Q: Which surface of the target does this minibinder cover? The target is a DUF2380 domain-containing protein from Methylocystaceae.

Target sequence: MRTSALLAAVLLASSTAAATAGPPKVAAFDFELYDTSTEGDLNGPRADEAQRIAEVTDQIRAFLKAQKLEVVDTAPAKAQVEAQVLRTCGDCPAEIAKSLGADYALMGYVQKVSNLILNINVEIRDVKTGAVVRKGSVDIRGNNHESWRHGASYLMRNQIFKTPLAPAAG

Starting binder: GRNQRAYRALRRFFRFLVDNGLQHLSEEADEAFADYVEENPGDDVDDDALYRKFVSREIRRAFRRFLQ

Modelled complex:
Amino acid sequence: MRTSALLAAVLLASSTAAATAGPPKVAAFDFELYDTSTEGDLNGPRADEAQRIAEVTDQIRAFLKAQKLEVVDTAPAKAQVEAQVLRTCGDCPAEIAKSLGADYALMGYVQKVSNLILNINVEIRDVKTGAVVRKGSVDIRGNNHESWRHGASYLMRNQIFKTPLAPAAG
Amino acid sequence: GRNQRAYRALRRFFRFLVDNGLQHLSEEADEAFADYVEENPGDDVDDDALYRKFVSREIRRAFRRFLQ
Repeated sequence: MRTSALLAAVLLASSTAAATAGPPKVAAFDFELYDTSTEGDLNGPRADEAQRIAEVTDQIRAFLKAQKLEVVDTAPAKAQVEAQVLRTCGDCPAEIAKSLGADYALMGYVQKVSNLILNINVEIRDVKTGAVVRKGSVDIRGNNHESWRHGASYLMRNQIFKTPLAPAAG
Repeated sequence: GRNQRAYRALRRFFRFLVDNGLQHLSEEADEAFADYVEENPGDDVDDDALYRKFVSREIRRAFRRFLQ
């Protein structure tokens, strides 16, 4: 009783093609100016506020790029966005972002309470689940470029991106 | 959000000022509410603390009428 088994080591090269996960993709929609002020009710929209909304939108997109996120073009969804109020539609920002191929949806707005008192708000939803994963708000005093810029910067650094957003998983 | 009750009170007071021909007081009301919310974070509005932020007798009288 002696069976000599020759162990032939067959090296199977498992070529597991790991899915290459690119940077997470964010659909960062244009900010809404949510004007709840009596002054706004009386006087209507202001061109300077429309400009500041565009500026804060660009600032948020630049911040996301600095976080090594891919910011997708939202222009293809413009009609879908304009048919909704992203602030109140529930998870519709995630559904719209899904059509854009994004992993995350960022919705933001500035609430104007008066010409002096405002707040800046951001919410990020996971597109797969529709769930809110980040949410923050900052109060600002002053309806001017510097107050909006400083407030948005503080909101993003100290509330929304206190911790990095997780990479997109395969 | 923070201070939403104070913000609603400000909007109602501005509406009161407009409705009563007192819109010239709107800047003072803005400054008083801004100072108030910076010093009094929270959900409740302390009308006495807010009243003490107003400087002019005219706006103080208007605020007392508003609270009736």

A: It covers a helix and adjoining loop running from target T36 to L42, a largely hydrophobic stretch from V113 to I117, and a strand carrying D139 and R141. Binder helix 1 lies against the first region, helix 2 faces R141, and both reach the hydrophobic stretch. All structures and outcomes here are computed, and none is measured experimentally.

Q: Is binding diminished by the binder substitution R11N?

A: Yes, it is predicted to be greatly diminished. In helix 1, R11 rests against target T36 and makes a backbone hydrogen bond to target T38. The variant has no reliable binding pose, perhaps because asparagine is too short to cover that surface.

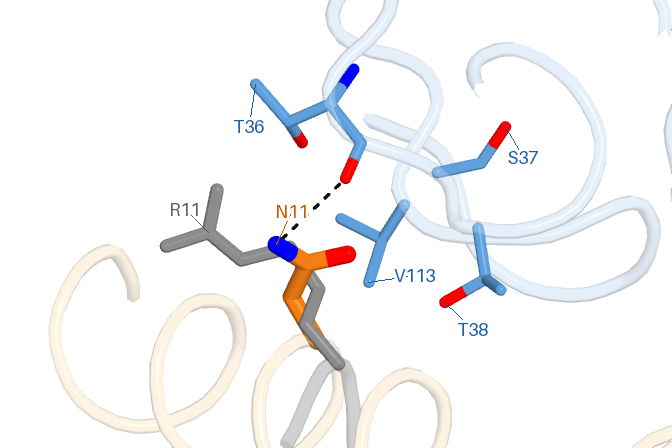
R11N near target T36, S37, T38 and V113, with the old side chain gray, the new one orange and target residues blue. Each close-up shows one of several predicted models, with close polar atoms joined by dashes; a bond that most other predictions lack is treated as absent in the text.

Q: Does R11Y bind more tightly or more loosely than the baseline, the best design so far?

A: Much more loosely, by prediction. Tyrosine keeps a large side chain where arginine meets target T36 and T38, yet the binder cannot be placed with confidence. Size alone seems insufficient in this design.

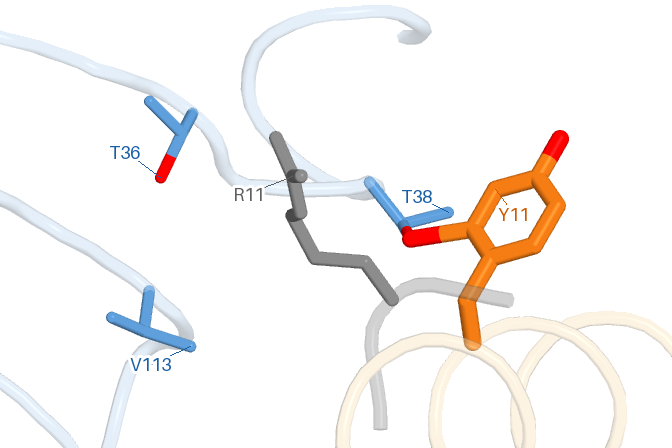
R11Y beside target T36, T38 and V113.

Q: Is A34Y expected to keep, gain or lose binding?

A: It is expected to lose binding. In helix 2, A34 nestles against target L116, I117 and R141. Tyrosine keeps the last two, but binder D35 and E38 lose their salt bridges to R141, suggesting that the ring disturbs the fit around that arginine.

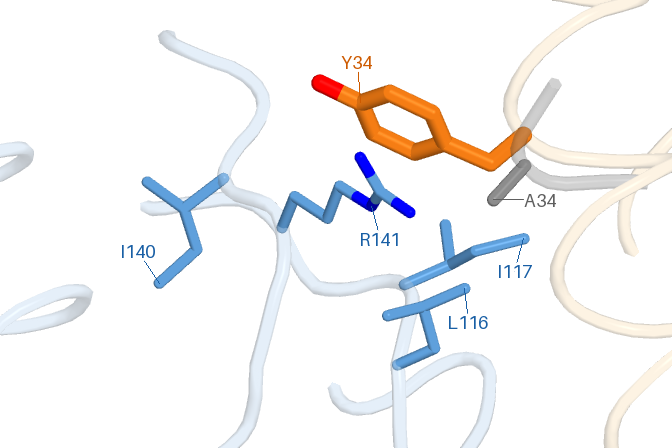
A34Y among target L116, I117, I140 and R141.

Q: How does D35R look for binding?

A: Poor: predicted binding deteriorates sharply, with no dependable pose. Binder D35 forms a salt bridge with target R141, so reversing its charge probably turns attraction into repulsion.

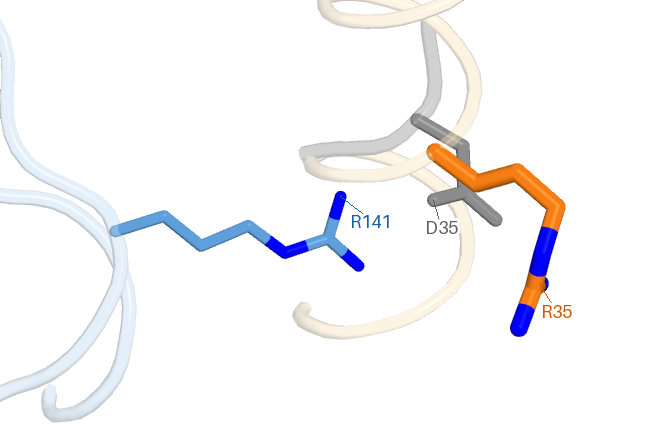
D35R overlaid on the earlier pose, with target R141.

Q: Estimate whether D30F improves, impairs or maintains binding.

A: It likely impairs binding severely. In helix 2, D30 hydrogen bonds to target S114 and lies against target L116. Phenylalanine's side chain cannot make that bond, which may be why no convincing complex emerges.

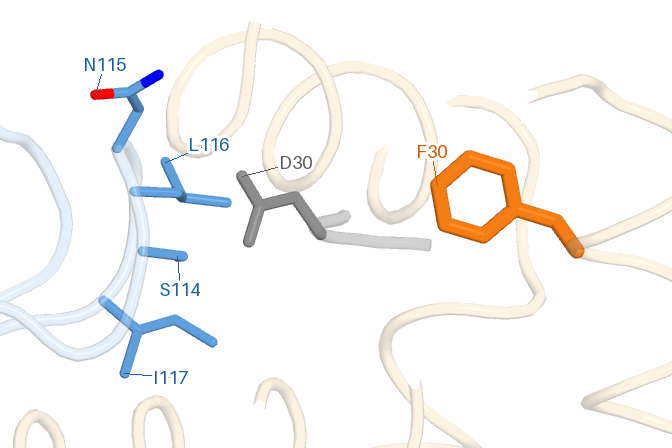
D30F overlaid on the earlier pose, with target S114 through I117.

Q: Could D30S cost the binder some of its grip?

A: Yes, the modelled grip loosens greatly, and the pose is again uncertain. Serine is polar, but shorter than aspartate and uncharged. Both trials suggest that the target loop around S114 needs aspartate's reach or its carboxylate.

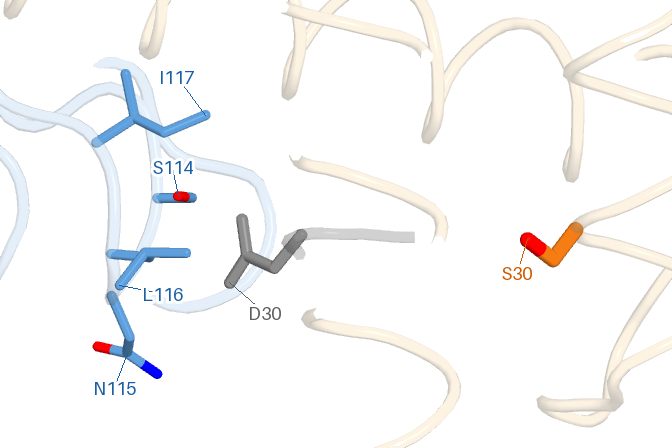
D30S overlaid on the earlier pose, with target S114 through I117.

Q: Is binding diminished in the V18T variant?

A: Yes, computed binding falls steeply, leaving no trustworthy pose. In helix 1, V18 contacts target L42. Threonine has nearly the same shape but swaps a methyl for a hydroxyl, so this contact appears to depend on being nonpolar.

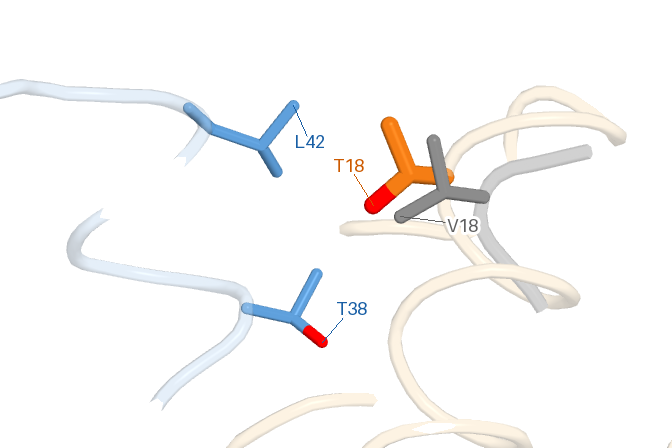
V18T beside target T38 and L42.

Q: Does F33K bind more tightly or more loosely than the baseline?

A: Far more loosely in the prediction, with no settled placement. Binder F33 only grazes target I117, so its target contacts hardly explain the loss. The ring may instead support the binder's own fold.

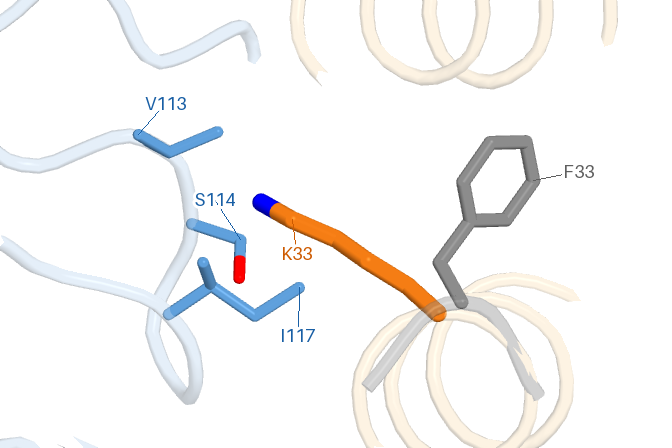
F33K overlaid on the earlier pose, with target V113, S114 and I117.

Q: Should V37M keep, gain or lose binding?

A: It is predicted to gain a great deal, and it becomes the baseline. In helix 2, V37 has no consistent target contact, whereas the longer methionine reaches target I117. Binder Y7 meanwhile leaves I117 and gains a hydrogen bond to target N119. The hydrophobic contact and this rearrangement may both contribute.

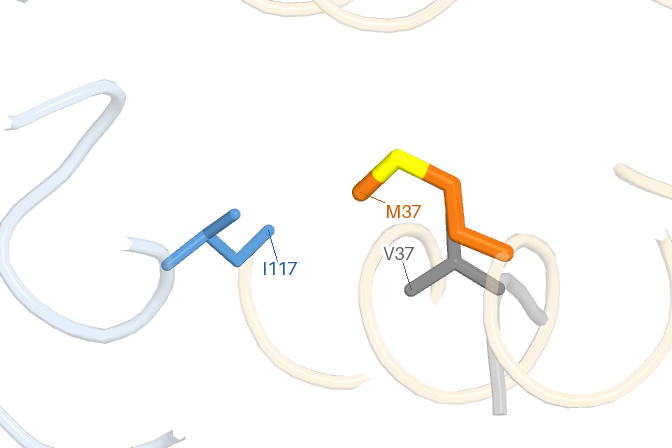
V37M beside target I117.

Q: How does A34M look on this baseline?

A: Poor, with a large drop in predicted binding and no reliable pose. Binder A34 now sits against target I117 and R141. As with tyrosine, the likely problem is lack of room, even for a flexible side chain.

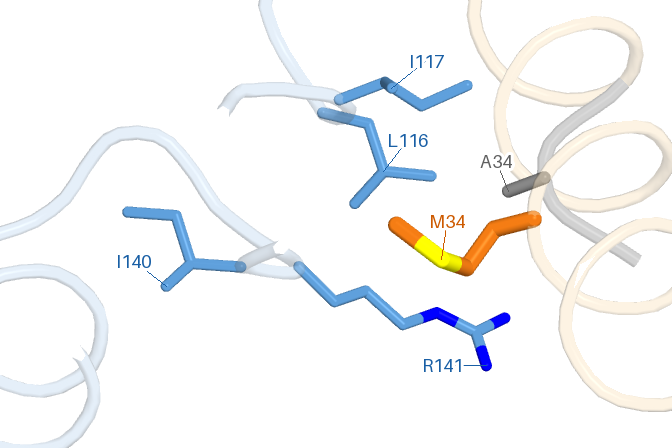
A34M among target L116, I117, I140 and R141.

Q: Would Y7R improve, impair or maintain binding?

A: It is expected to impair binding heavily. In helix 1, Y7 leans on target V113 while hydrogen bonding to target N119. Arginine leaves the placement unresolved. It can donate hydrogen bonds, but presumably cannot replace an aromatic ring against valine.

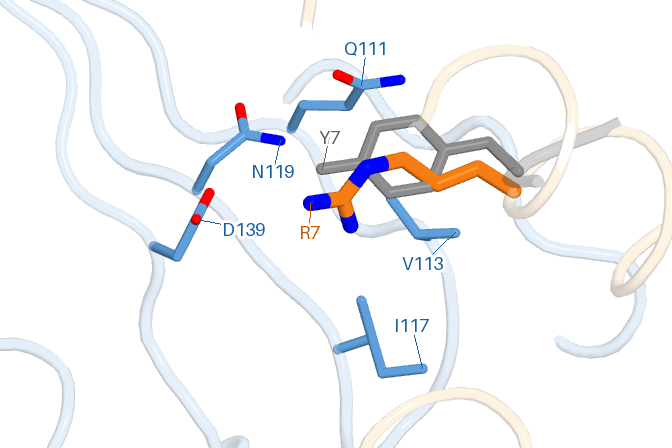
Y7R overlaid on the earlier pose, with target Q111, V113, I117, N119 and D139.

Q: Could R11Y cost some grip now that the binder carries M37?

A: No, the predicted grip tightens, and V37M+R11Y becomes the baseline. By this stage binder R11 offers only its backbone hydrogen bond to target T38. Tyrosine keeps that bond, lies across target S37, T38 and D41, and hydrogen bonds to D41. The same substitution does badly in the starting design, so M37 may secure a pose that tyrosine can use.

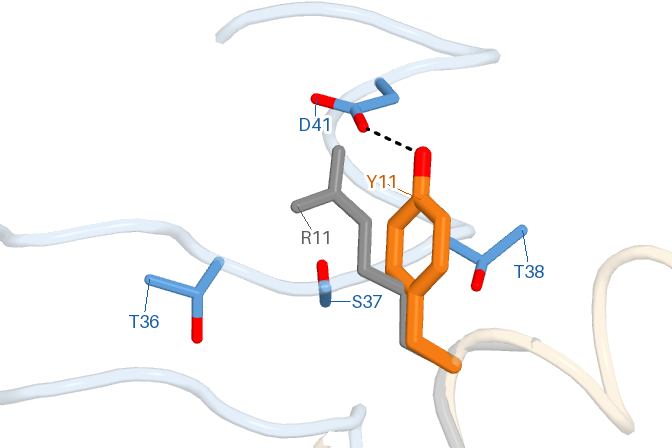
R11Y near target T36, S37, T38 and D41.

Q: Does R15N diminish binding?

A: Yes, modelled binding is diminished. Binder R15 pairs with target D41 in the starting design but now only brushes target T38 and L42. Asparagine adds a hydrogen bond to T38, and binder A34 regains contact with target L116, so the contacts do not account for the decline.

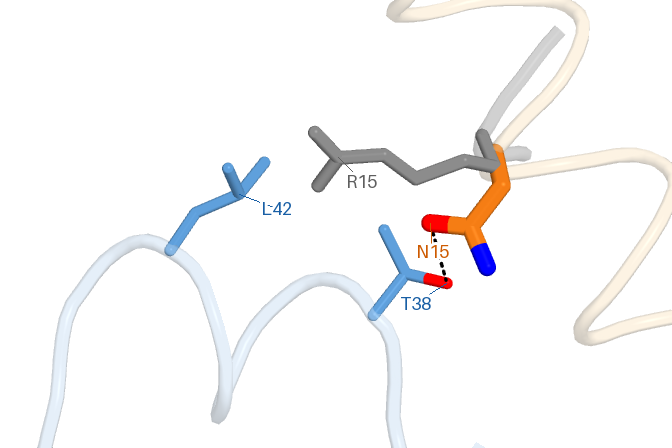
R15N beside target T38 and L42.

Q: Is binding tighter or looser with D35S?

A: Looser, according to the prediction. Serine gives up the salt bridge to target R141 and finds no lasting contact in its place, which points to the value of a negative charge here.

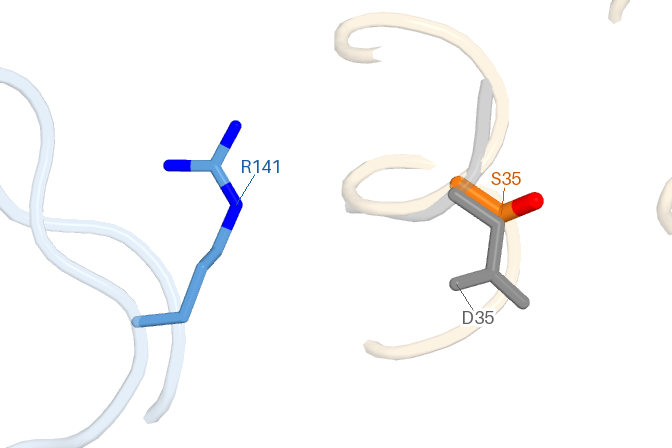
D35S near target R141.

Q: Is A34F likely to keep, gain or lose binding?

A: A large loss is predicted. Alanine fits against target I117 and R141, while phenylalanine yields no credible pose. Together with tyrosine and methionine, it suggests that helix 2 passes too close to the target here to accept bulk.

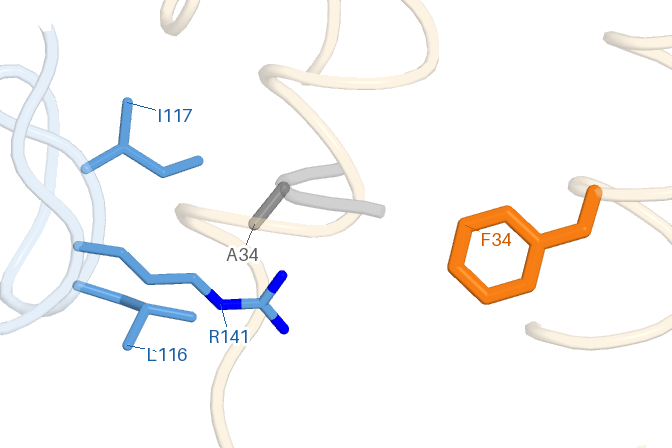
A34F overlaid on the earlier pose, with target L116, I117 and R141.

Q: How does binding look with D35I?

A: Poor: computed binding deteriorates greatly. Isoleucine loses the salt bridge and merely skims target L116 and R141, and binder A34 also loses contact with R141. A branched, nonpolar side chain may disturb its neighbors as well as remove the charge, which could explain why it costs more than serine.

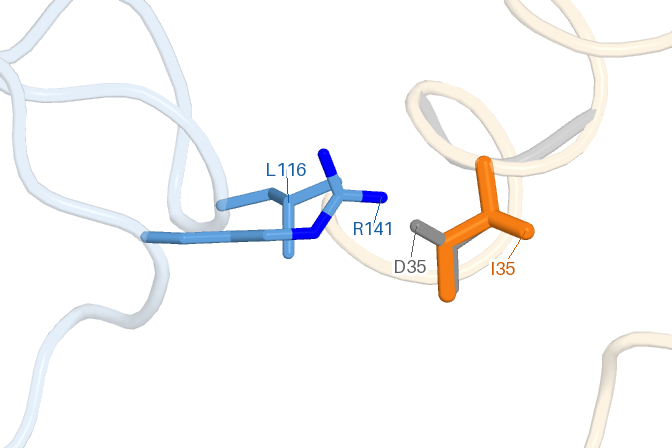
D35I near target L116 and R141, with the old binder laid onto the new pose.

Q: Estimate whether M37G improves, impairs or maintains binding.

A: It likely impairs binding drastically, as no confident complex is modelled. Glycine removes the side chain that reaches target I117 and may also destabilize helix 2. Valine falls short too, so reach appears to matter.

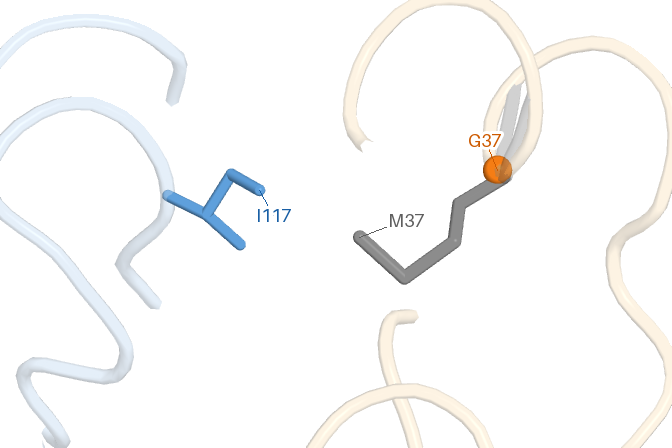
M37G overlaid on the earlier pose, with target I117.

Q: Could F14K cost the binder some grip?

A: No, the grip is predicted to tighten, and F14K joins the baseline. In helix 1, F14 rests on target T38. Lysine preserves that contact and adds a salt bridge to target E39, the probable source of the gain. The improvement comes even though binder D30 now lies near the like charge of E39.

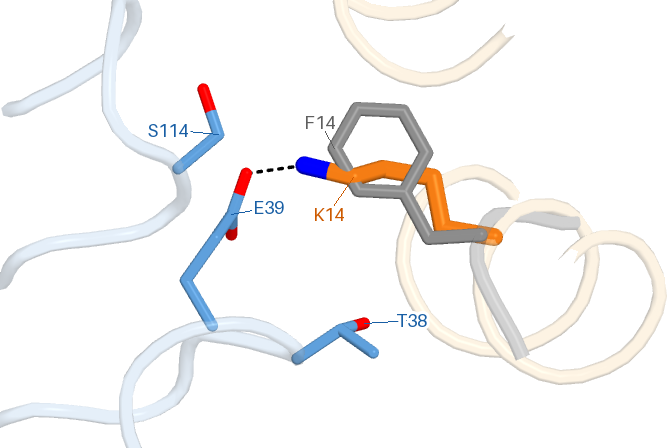
F14K near target T38, E39 and S114.

Q: Is binding diminished with L10S?

A: Yes, predicted binding is diminished. Binder L10 touches target V113, S114 and I117 only lightly, and serine makes no steady contact. Binder A34 picks up target L116, but binder D30 loses its hydrogen bond to target S114. Leucine may help hold the helices in position around that loop.

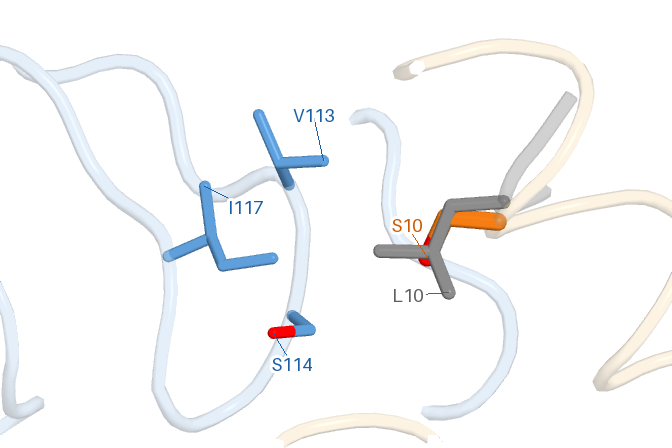
L10S near target V113, S114 and I117.

Q: Which design is best overall?

A: It is V37M+R11Y+F14K, which has a confidently modelled interface and far better predicted binding than the start.

Final binder: GRNQRAYRALYRFKRFLVDNGLQHLSEEADEAFADYMEENPGDDVDDDALYRKFVSREIRRAFRRFLQ

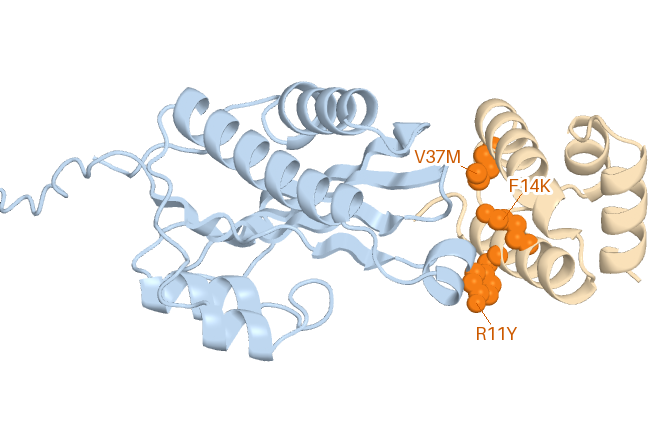
The whole final complex, with the target pale blue, the binder pale orange and side chains that differ from the start as orange spheres.

Q: What does this target want from a binder?

A: On binder helix 1, the predictions favor side chains that combine packing with a polar bond: Y7 for target V113 and N119, Y11 for target S37, T38 and D41, and K14 for target T38 and E39. The benefit of Y11 appears only with M37 present. Nonpolar V18 suits target L42.

On helix 2, they favor D30 at target S114, a small A34, and a long hydrophobic M37 reaching target I117. Binder E31, D35 and E38 surround target R141 with negative charge, though only D35 is tested by substitution.

They argue against bulk at binder position 34, polarity at 18, and removing the acid at 30 or 35. They also favor keeping binder L10, R15 and F33, whose replacements weaken predicted binding even though these residues scarcely touch the target.